# Mutating a minibinder against an Oceanospirillales VRR-NUC protein

The target is a VRR-NUC domain-containing protein from Oceanospirillales.

Target sequence: MAHPAVQHKRVDRESQEQRLCFEYMRVVHREAFEHAYHVPNGGHRHKVTAVKLKAEGVKAGVPDIKVALARGGFFGLYVEMKARAPHNSAVSSKQKEWLQRLAGAGYCTRVCKGYTEFKAVIDEYMGWPVTQSSEHPAAND

Starting binder sequence: MDSEKKIKLMRKLTKIAKKLVKGKKYEKAVKKVRKILKKEGFDNAEIEAFLRLFFEDNGIPIPEELMEIAEKIFKQ

Predicted structure:
């Protein structure tokens, strides 16, 4: 069979992988799940809506998932999600720039081709010791 | 329950469910996993997530009967 049977609903492979990532965190890493969220970075928009969102700070190329927990000396984790191979798209130049900028700012950054790669990433990240809060200059001052 | 214990539990449940799924006992697999996870304190959303992850991890196509079972379990 060379063609999909249902052409009206093309499955967004990237979106499905991302949903599995949140399901995995929900079951295995509840703390990560409670501190993780999807960062909007695309999709269909009215022209007015797109201008408003950009003015409000939505930026293309920002990684898909943020985990707002400090581990292993990092301030948090950003993950760019791709479909699993061979269906994955290339990392765009804007995405590469964001990943590099965030890494330079002290965040752990990863690209995951499918949720299985995400499992390995989140298991490792959540296994690292908590970044010490005394390293946050305004924490209790 | 910490994440290390959850990973171990998921591994154990995967072995149990794989055996049942090989015998096409999908309803038994869903019910057994749900029963064990409820006893361990997981909520319905976590149980639903585990079942979806289990089928995805094992490359098991989701038959229509299983979707019906899952819907009944998750929409209570």
């Amino acid at each position: 069979m060379a063609h999909p049977a249902v052409q009206h609903k093309r499955v967004d492979r990237e979106s499905q992988e991302q949903r599995l990532c949140f399901e995995y965190m929900r079951v295995v890493h509840r703390e990560a799940f409670e501190h993780a969220y999807h960062v909007p970075n695309g999709g269909h928009r009215h022209k007015v809506t797109a201008v408003k969102l950009k003015a409000e700070g939505v930026k293309a190329g920002v990684p898909d998932i943020k985990v707002a927990l400090a581990r292993g000396g990092f301030f948090g984790l950003y993950v760019e999600m791709k479909a699993r191979a061979p269906h994955n798209s290339a990392v765009s130049s804007k995405q590469k720039e964001w990943l590099q900028r965030l890494a330079g700012a002290g965040y752990c950054t990863r690209v995951c081709k499918g949720y299985t790669e995400f499992k390995a990433v989140i298991d490792e990240y959540m296994g690292w010791p908590v970044t010490q809060s005394s390293e946050h200059p305004a924490a209790n001052d | 329950m910490d994440s290390e214990k959850k990973i171990k539990l998921m591994r154990k449940l995967t072995k149990i469910a794989k055996k049942l799924v090989k015998g096409k006992k999908y309803e038994k697999a869903v019910k057994k996993v749900r029963k064990i996870l409820k006893k361990e304190g997981f909520d319905n959303a976590e149980i639903e997530a585990f079942l979806r992850l289990f089928f995805e991890d094992n490359g098991i196509p989701i038959p229509e009967e299983l979707m019906e079972i899952a819907e009944k379990i998750f929409k209570q």

All structures and outcomes described here are computational predictions, not measurements.

## Ser3Ala

Ser3, in the binder's first helix, rests against target His29 and hydrogen-bonds to it and to the backbone of target Val28. In terms of predicted binding, Ser3Ala is an improvement over the starting design. This variant becomes the parent, the best design so far, on which new mutations are made.

Ala3 gives up the hydrogen bonds and lies against Val28, suggesting that a small nonpolar contact is worth more here.

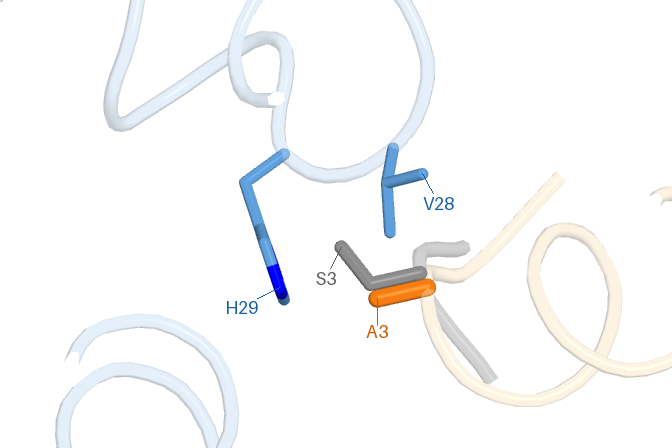
Ser3Ala beside target Val28 and His29, with the old side chain gray, the new one orange and target residues blue. Dashes in these pictures mark polar contacts in a single prediction; the text goes by what most predictions agree on, which may be fewer bonds.

## Glu46Tyr

Glu46, in binder helix 3, leans on target Arg26 and forms a salt bridge with target Arg30. What Glu46Tyr does to predicted binding is weaken it, so the parent stays.

The variant cannot be placed reliably on the target. The aromatic ring may be too bulky to fit beside these arginines.

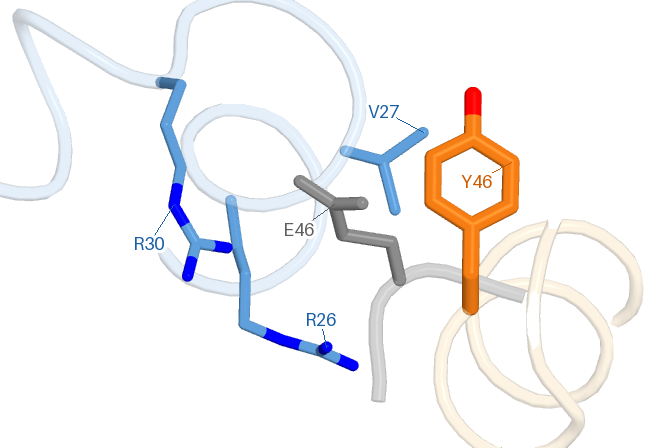
Glu46Tyr with target Arg26, Val27 and Arg30.

## Lys6Arg/Ile7Lys/Ala45Glu

In binder helix 1, Lys6 and Ile7 touch target Val28, and Lys6 hydrogen-bonds to the backbone of target Val27. Ala45, in helix 3, meets target Arg26. Together, the mutations improve modelled target engagement, and all three are carried forward.

Arg6 preserves the lysine's contacts. Lys7 and Glu45 retain the old packing while adding salt bridges to target Asp123 and Arg26, respectively, and binder Leu53 now reaches Val27. The added charge pairing probably helps, though no single mutation can be credited.

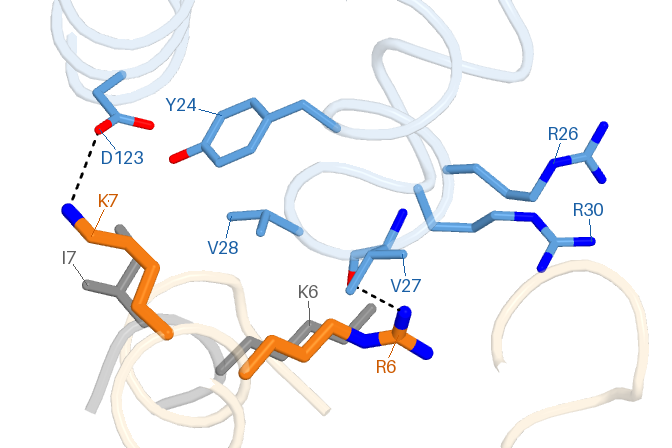
Lys6Arg and Ile7Lys with target Tyr24, Arg26, Val27, Val28, Arg30 and Asp123.

## Lys7Ile/Glu45Lys/Arg52Glu

Binder Lys7, Glu45 and Arg52 (also in helix 3) form salt bridges with target Asp123, Arg26 and Glu23, respectively. Here's what these mutations do to the binder: they lower its predicted affinity sharply. The parent is kept.

No dependable bound structure emerges. Isoleucine removes a charge, and the two reversals would set like charges face to face, so repulsion is a plausible cause.

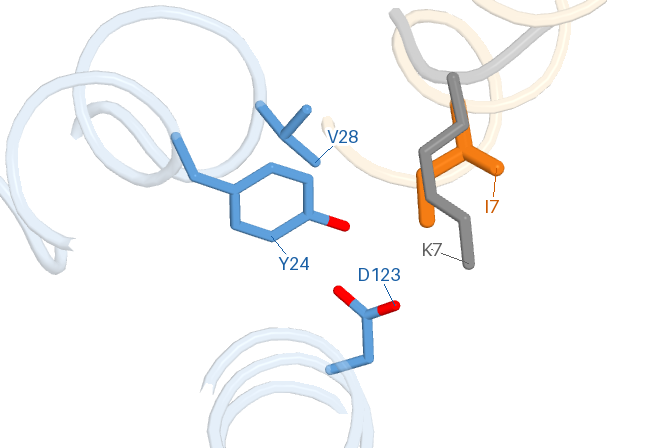
Lys7Ile with target Tyr24, Val28 and Asp123.

## Ala49Tyr/Glu56Asp

In binder helix 3, Ala49 sits against target Glu23, while Glu56 touches target Leu20 and Tyr115 and pairs with target Arg84. For predicted binding, Ala49Tyr/Glu56Asp is a large step backward from the parent and is dropped.

The binding arrangement is uncertain. Tyrosine may overfill the alanine's space, or the shorter aspartate may struggle to reach Arg84; this variant cannot separate the two.

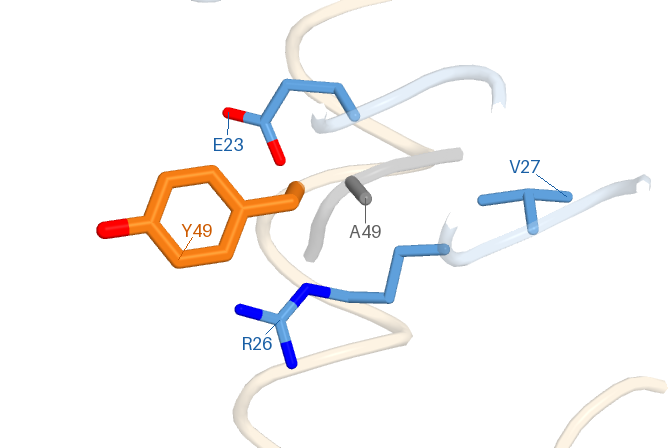
Ala49Tyr laid onto the parent's pose, with target Glu23, Arg26 and Val27.

## Ala49His

Here only binder Ala49 changes, at its contact with target Glu23. What Ala49His does to computed binding is weaken it greatly, so alanine stays.

Although the new contacts cannot be trusted, the loss now traces to position 49 alone. The helix probably lies too close to the target to admit a ring.

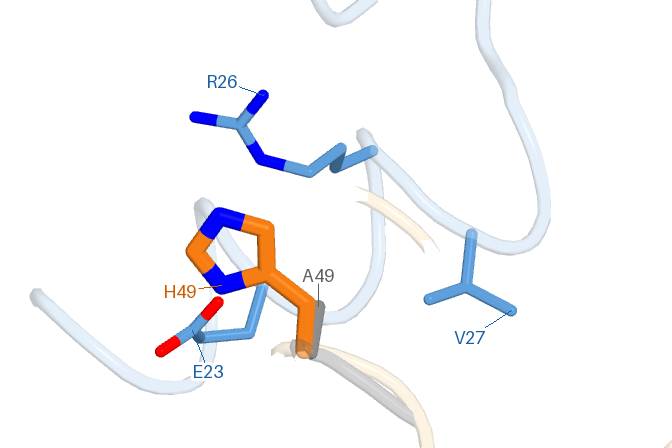
Ala49His laid onto the parent's pose, with target Glu23, Arg26 and Val27.

## Arg6Leu/Lys7Val/Arg52Met

These mutations make three positive binder residues nonpolar. Arg6 hydrogen-bonds to the target's Val27 backbone, while Lys7 and Arg52 pair with target Asp123 and Glu23. Predicted target engagement falls far below the parent's, and the variant is discarded.

It has no well-defined position on the target. The likely problem is that nonpolar side chains can replace packing but not hydrogen bonds or salt bridges.

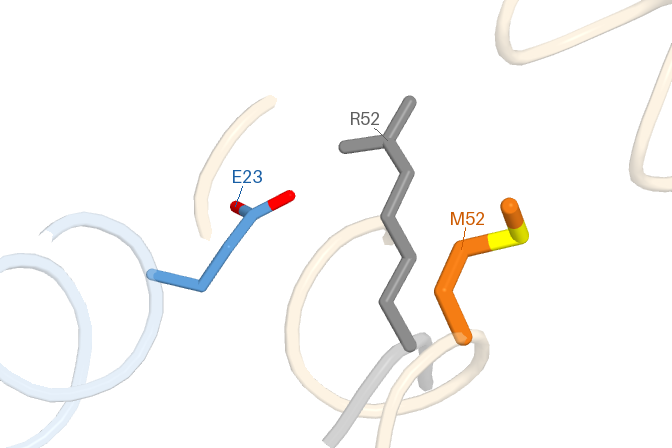
Arg52Met laid onto the parent's pose, with target Glu23.

## Lys7Met/Glu46Arg/Leu53Met

Binder Lys7 pairs with target Asp123, and binder Glu46 with target Arg30. Leu53, in helix 3, nestles among target Leu20, Glu23, Tyr24, Val27 and Tyr115. Here's what this combination does: it lowers expected affinity steeply, leaving the parent in place.

Without a reliable model of the complex, the cause stays open. Candidates include the lost charge at 7, repulsion between Arg46 and the target's arginines, and a poorer fit of flexible methionine at 53.

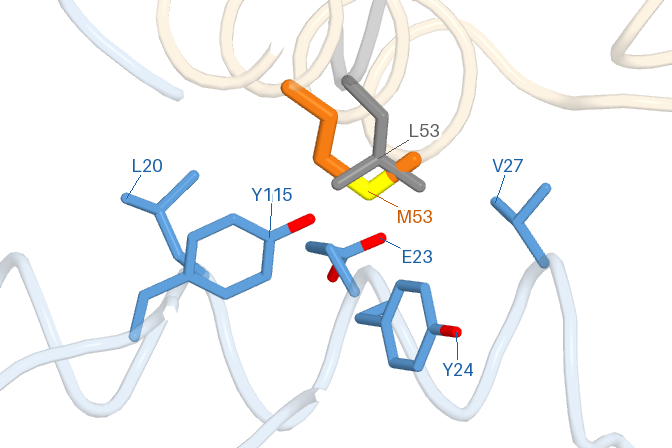
Leu53Met with target Leu20, Glu23, Tyr24, Val27 and Tyr115.

## Lys32Glu/Asp57Asn/Leu66Met

Lys32 and Leu66, in binder helices 2 and 4, make no lasting target contact. Asp57, in helix 3, touches and hydrogen-bonds to target Tyr115 and forms a salt bridge with target Lys119. In terms of predicted binding, the variant is a step backward and is not kept.

Asn57 only grazes Tyr115 and loses the salt bridge, although binder Ala49 gains contact with target Arg26. Glu32 and Met66 remain off the interface, making position 57 the likeliest cause.

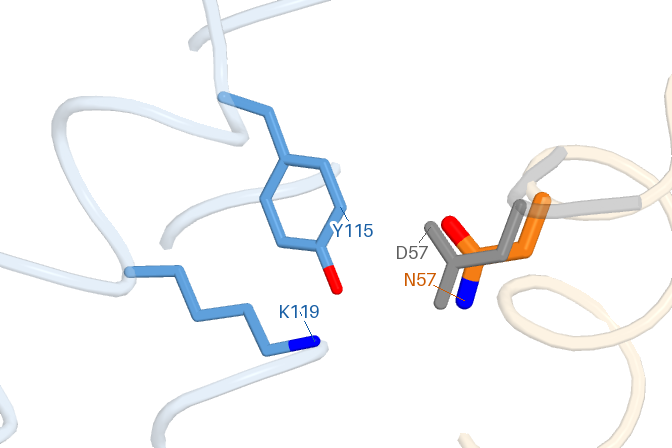
Asp57Asn with target Tyr115 and Lys119.

## Asp43Ser/Glu46Leu

The binder's loop residue Asp43 and nearby Glu46 both pair with target Arg30, and Glu46 also touches target Arg26. What these mutations do to modelled binding is weaken it severely, so neither is retained.

Ser43 has no persistent contact, while Leu46 lies against target Arg26 and Val27. Removing both acidic partners of Arg30 may cost more than this packing returns, or leucine itself may fit poorly.

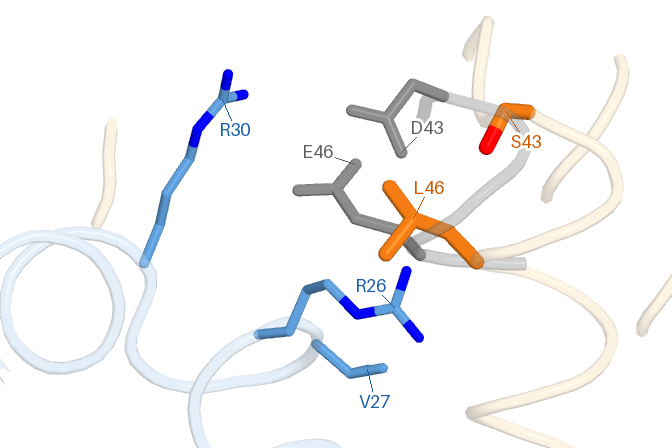
Asp43Ser and Glu46Leu with target Arg26, Val27 and Arg30.

## Glu46Thr/Glu48Met

Binder Glu46 contacts target Arg26 and Arg30, whereas Glu48, in the same helix, has no regular partner on the target. The effect of Glu46Thr/Glu48Met is improved predicted engagement, and this variant becomes the parent.

Thr46 loses the Arg30 salt bridge but rests against target Arg26 and Val27, while binder Glu45 stops packing against Arg26. Met48 stays out of the interface. Compact threonine may suit this spot, with binder Asp43 still available to offset Arg30's charge, but an indirect benefit from Met48 is also possible.

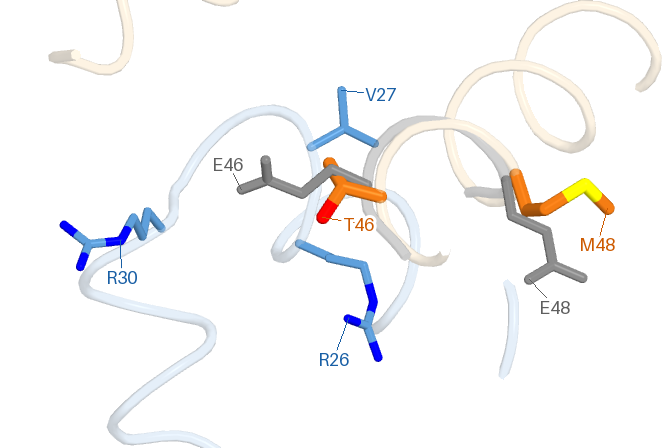
Glu46Thr and Glu48Met with target Arg26, Val27 and Arg30.

## Asp57Asn

In this parent, Asp57 still hydrogen-bonds to target Tyr115 and pairs with target Lys119. Here's what Asp57Asn does on its own: it greatly lowers predicted affinity. Aspartate stays.

Asn57 merely brushes target Leu20 and Tyr115. Binder Leu53 gains contact with Leu20, but binder Glu56 loses its salt bridge to target Arg84. Since asparagine is about the size of aspartate, the charged carboxylate appears to be what matters.

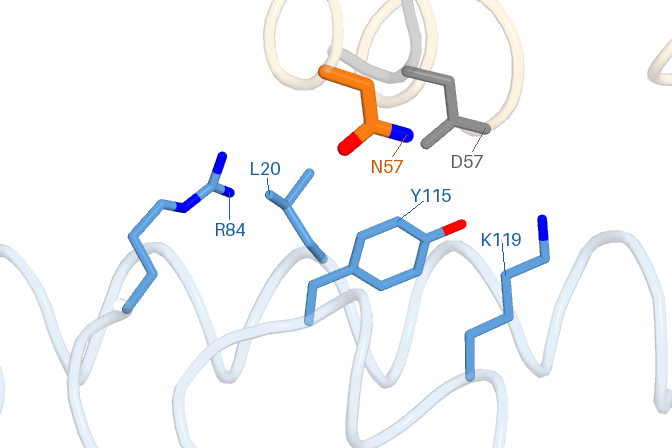
Asp57Asn with target Leu20, Arg84, Tyr115 and Lys119.

## Arg52Lys

Binder Arg52 lies along target Glu23 and forms a salt bridge with it. For predicted binding, Arg52Lys is neither a clear gain nor a loss, and the parent is retained.

Lys52 keeps the salt bridge without the packing, and binder Glu45 again packs against target Arg26. Positive charge seems more important here than exact shape.

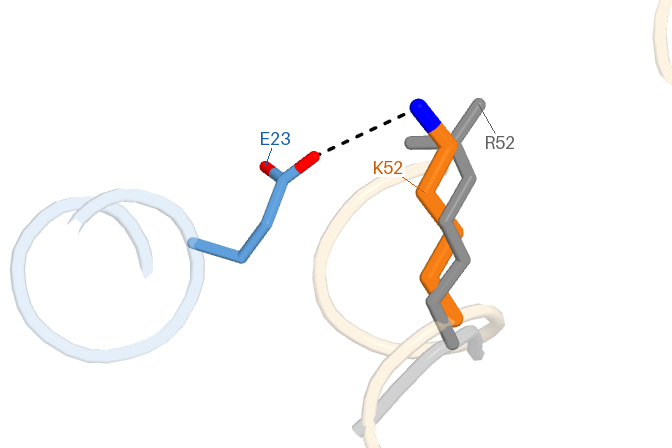
Arg52Lys with target Glu23.

## Asp2Ser

Asp2, in the binder's N-terminal loop, has no stable contact with the target. What Asp2Ser does to computed binding is leave it about as it is, so the mutation is not adopted.

Ser2 finds no partner either, which fits a position with little role in the interface.

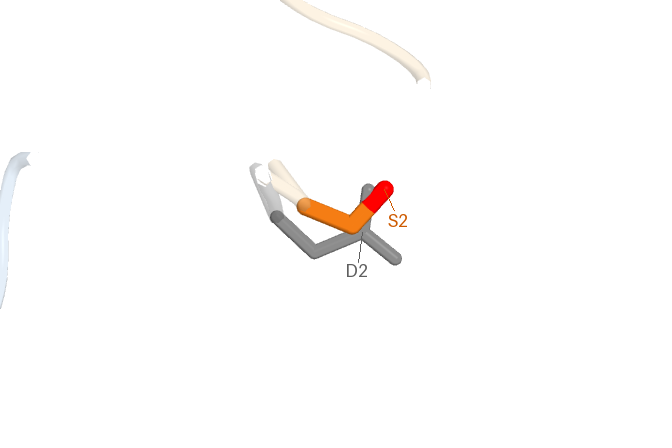
Asp2Ser, with no target residue close enough to draw.

## Phe74Leu

Phe74, in binder helix 4, makes no sustained target contact. With Phe74Leu, predicted target engagement improves, and the variant becomes the parent.

Leu74 is also off the interface, so the contacts do not explain the gain. A change in the binder's internal packing is one possibility.

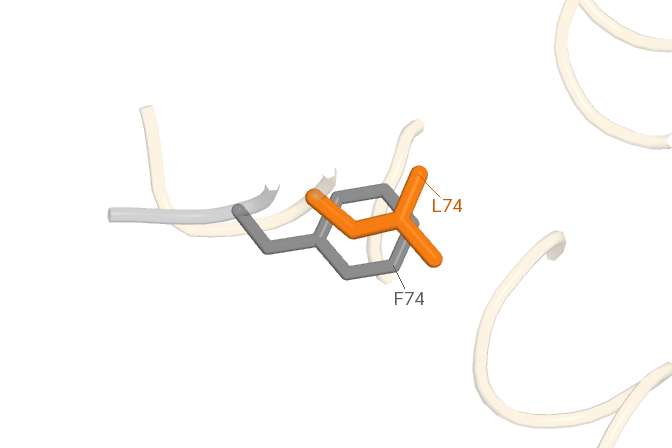
Phe74Leu, with no target residue close enough to draw.

## Ala49Phe

Binder Ala49 still presses its methyl group against target Glu23. Here's what Ala49Phe does to this binder: it sharply lowers modelled affinity, and the parent stands.

No trustworthy placement results. Phenylalanine lacks the polar groups of tyrosine and histidine, so bulk is the most plausible shared problem at this position.

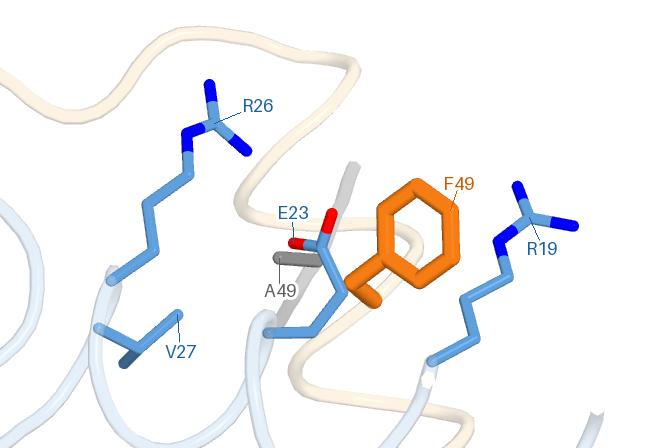
Ala49Phe with target Arg19, Glu23, Arg26 and Val27.

## Arg52Lys in the Leu74 parent

Binder Arg52 retains its packing and salt bridge with target Glu23. In terms of predicted binding, Arg52Lys is about level with the parent, and arginine stays.

Lys52 again preserves only the salt bridge, supporting the inference that either positive side chain can serve.

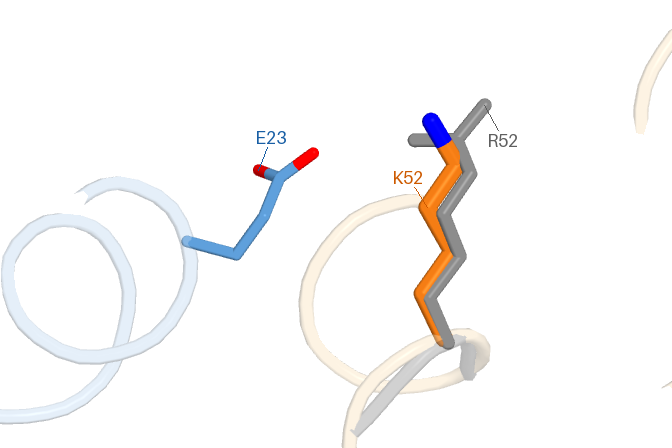
Arg52Lys beside target Glu23.

## Ala49Ser/Arg52Lys

Binder Ala49 and Arg52, a helical turn apart, both contact target Glu23. What Ala49Ser/Arg52Lys does to expected binding is leave it essentially unchanged, so the parent is kept.

Ser49 still touches Glu23 and adds hydrogen bonds to it and to target Arg26. Lys52 holds the salt bridge, while binder Arg6 loses a hydrogen bond to the Arg26 backbone. Serine is apparently small enough to fit, though its hydrogen bonds bring no net gain in this combination.

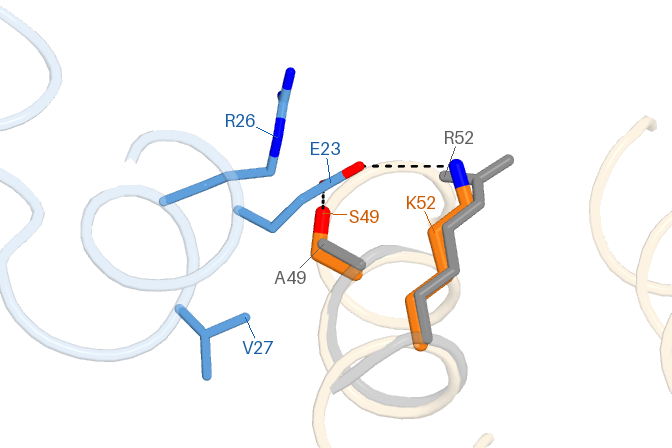
Ala49Ser and Arg52Lys with target Glu23, Arg26 and Val27.

## Ser3Ala/Lys6Arg/Ile7Lys/Ala45Glu/Glu46Thr/Glu48Met/Phe74Leu

The best design overall carries these seven mutations. Its predicted binding is far better than the starting design's, and its interface is modelled with confidence.

Final binder sequence: MDAEKRKKLMRKLTKIAKKLVKGKKYEKAVKKVRKILKKEGFDNETIMAFLRLFFEDNGIPIPEELMEIAEKILKQ

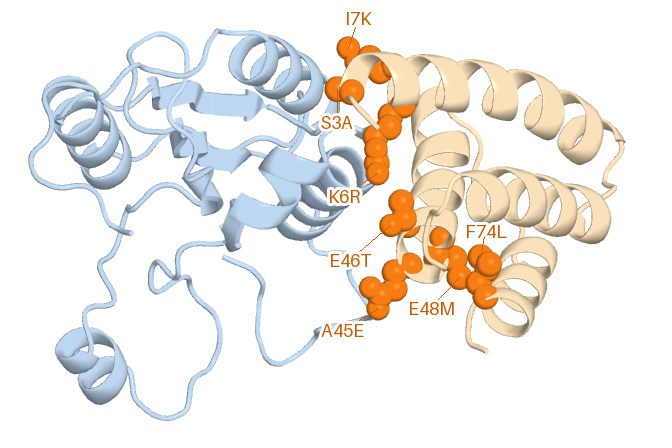
The whole final complex, with the target pale blue, the binder pale orange and side chains that differ from the start as orange spheres.

## What this target wants from a binder

The predictions favor nonpolar packing bordered by complementary charges, supplied by binder helices 1 and 3. In helix 3, Leu53 sits among target Glu23, Tyr24, Val27 and Tyr115. The clearest charge preference is for aspartate at binder position 57, facing target Tyr115 and Lys119. Position 52 accepts arginine or lysine opposite target Glu23. Binder Glu45 and Glu56 pair with target Arg26 and Arg84, although, like Leu53, neither is tested alone.

Close to the target's helix, small side chains are favored: alanine or serine at binder position 49, and probably threonine at 46, which in the final model also hydrogen-bonds to target Arg30.

In binder helix 1, Ala3, Arg6, Lys7 and Met10 cover target Val27 and Val28. Alanine is preferred to serine at 3, Arg6 hydrogen-bonds to the target backbone, and Lys7 reaches target Asp123. Away from the interface, leucine is favored over phenylalanine at binder position 74, for reasons that remain unclear.

The predictions argue against rings at binder position 49, tyrosine at 46 and neutralizing Asp57. They also disfavor combinations that reverse or strip away several interface charges at once.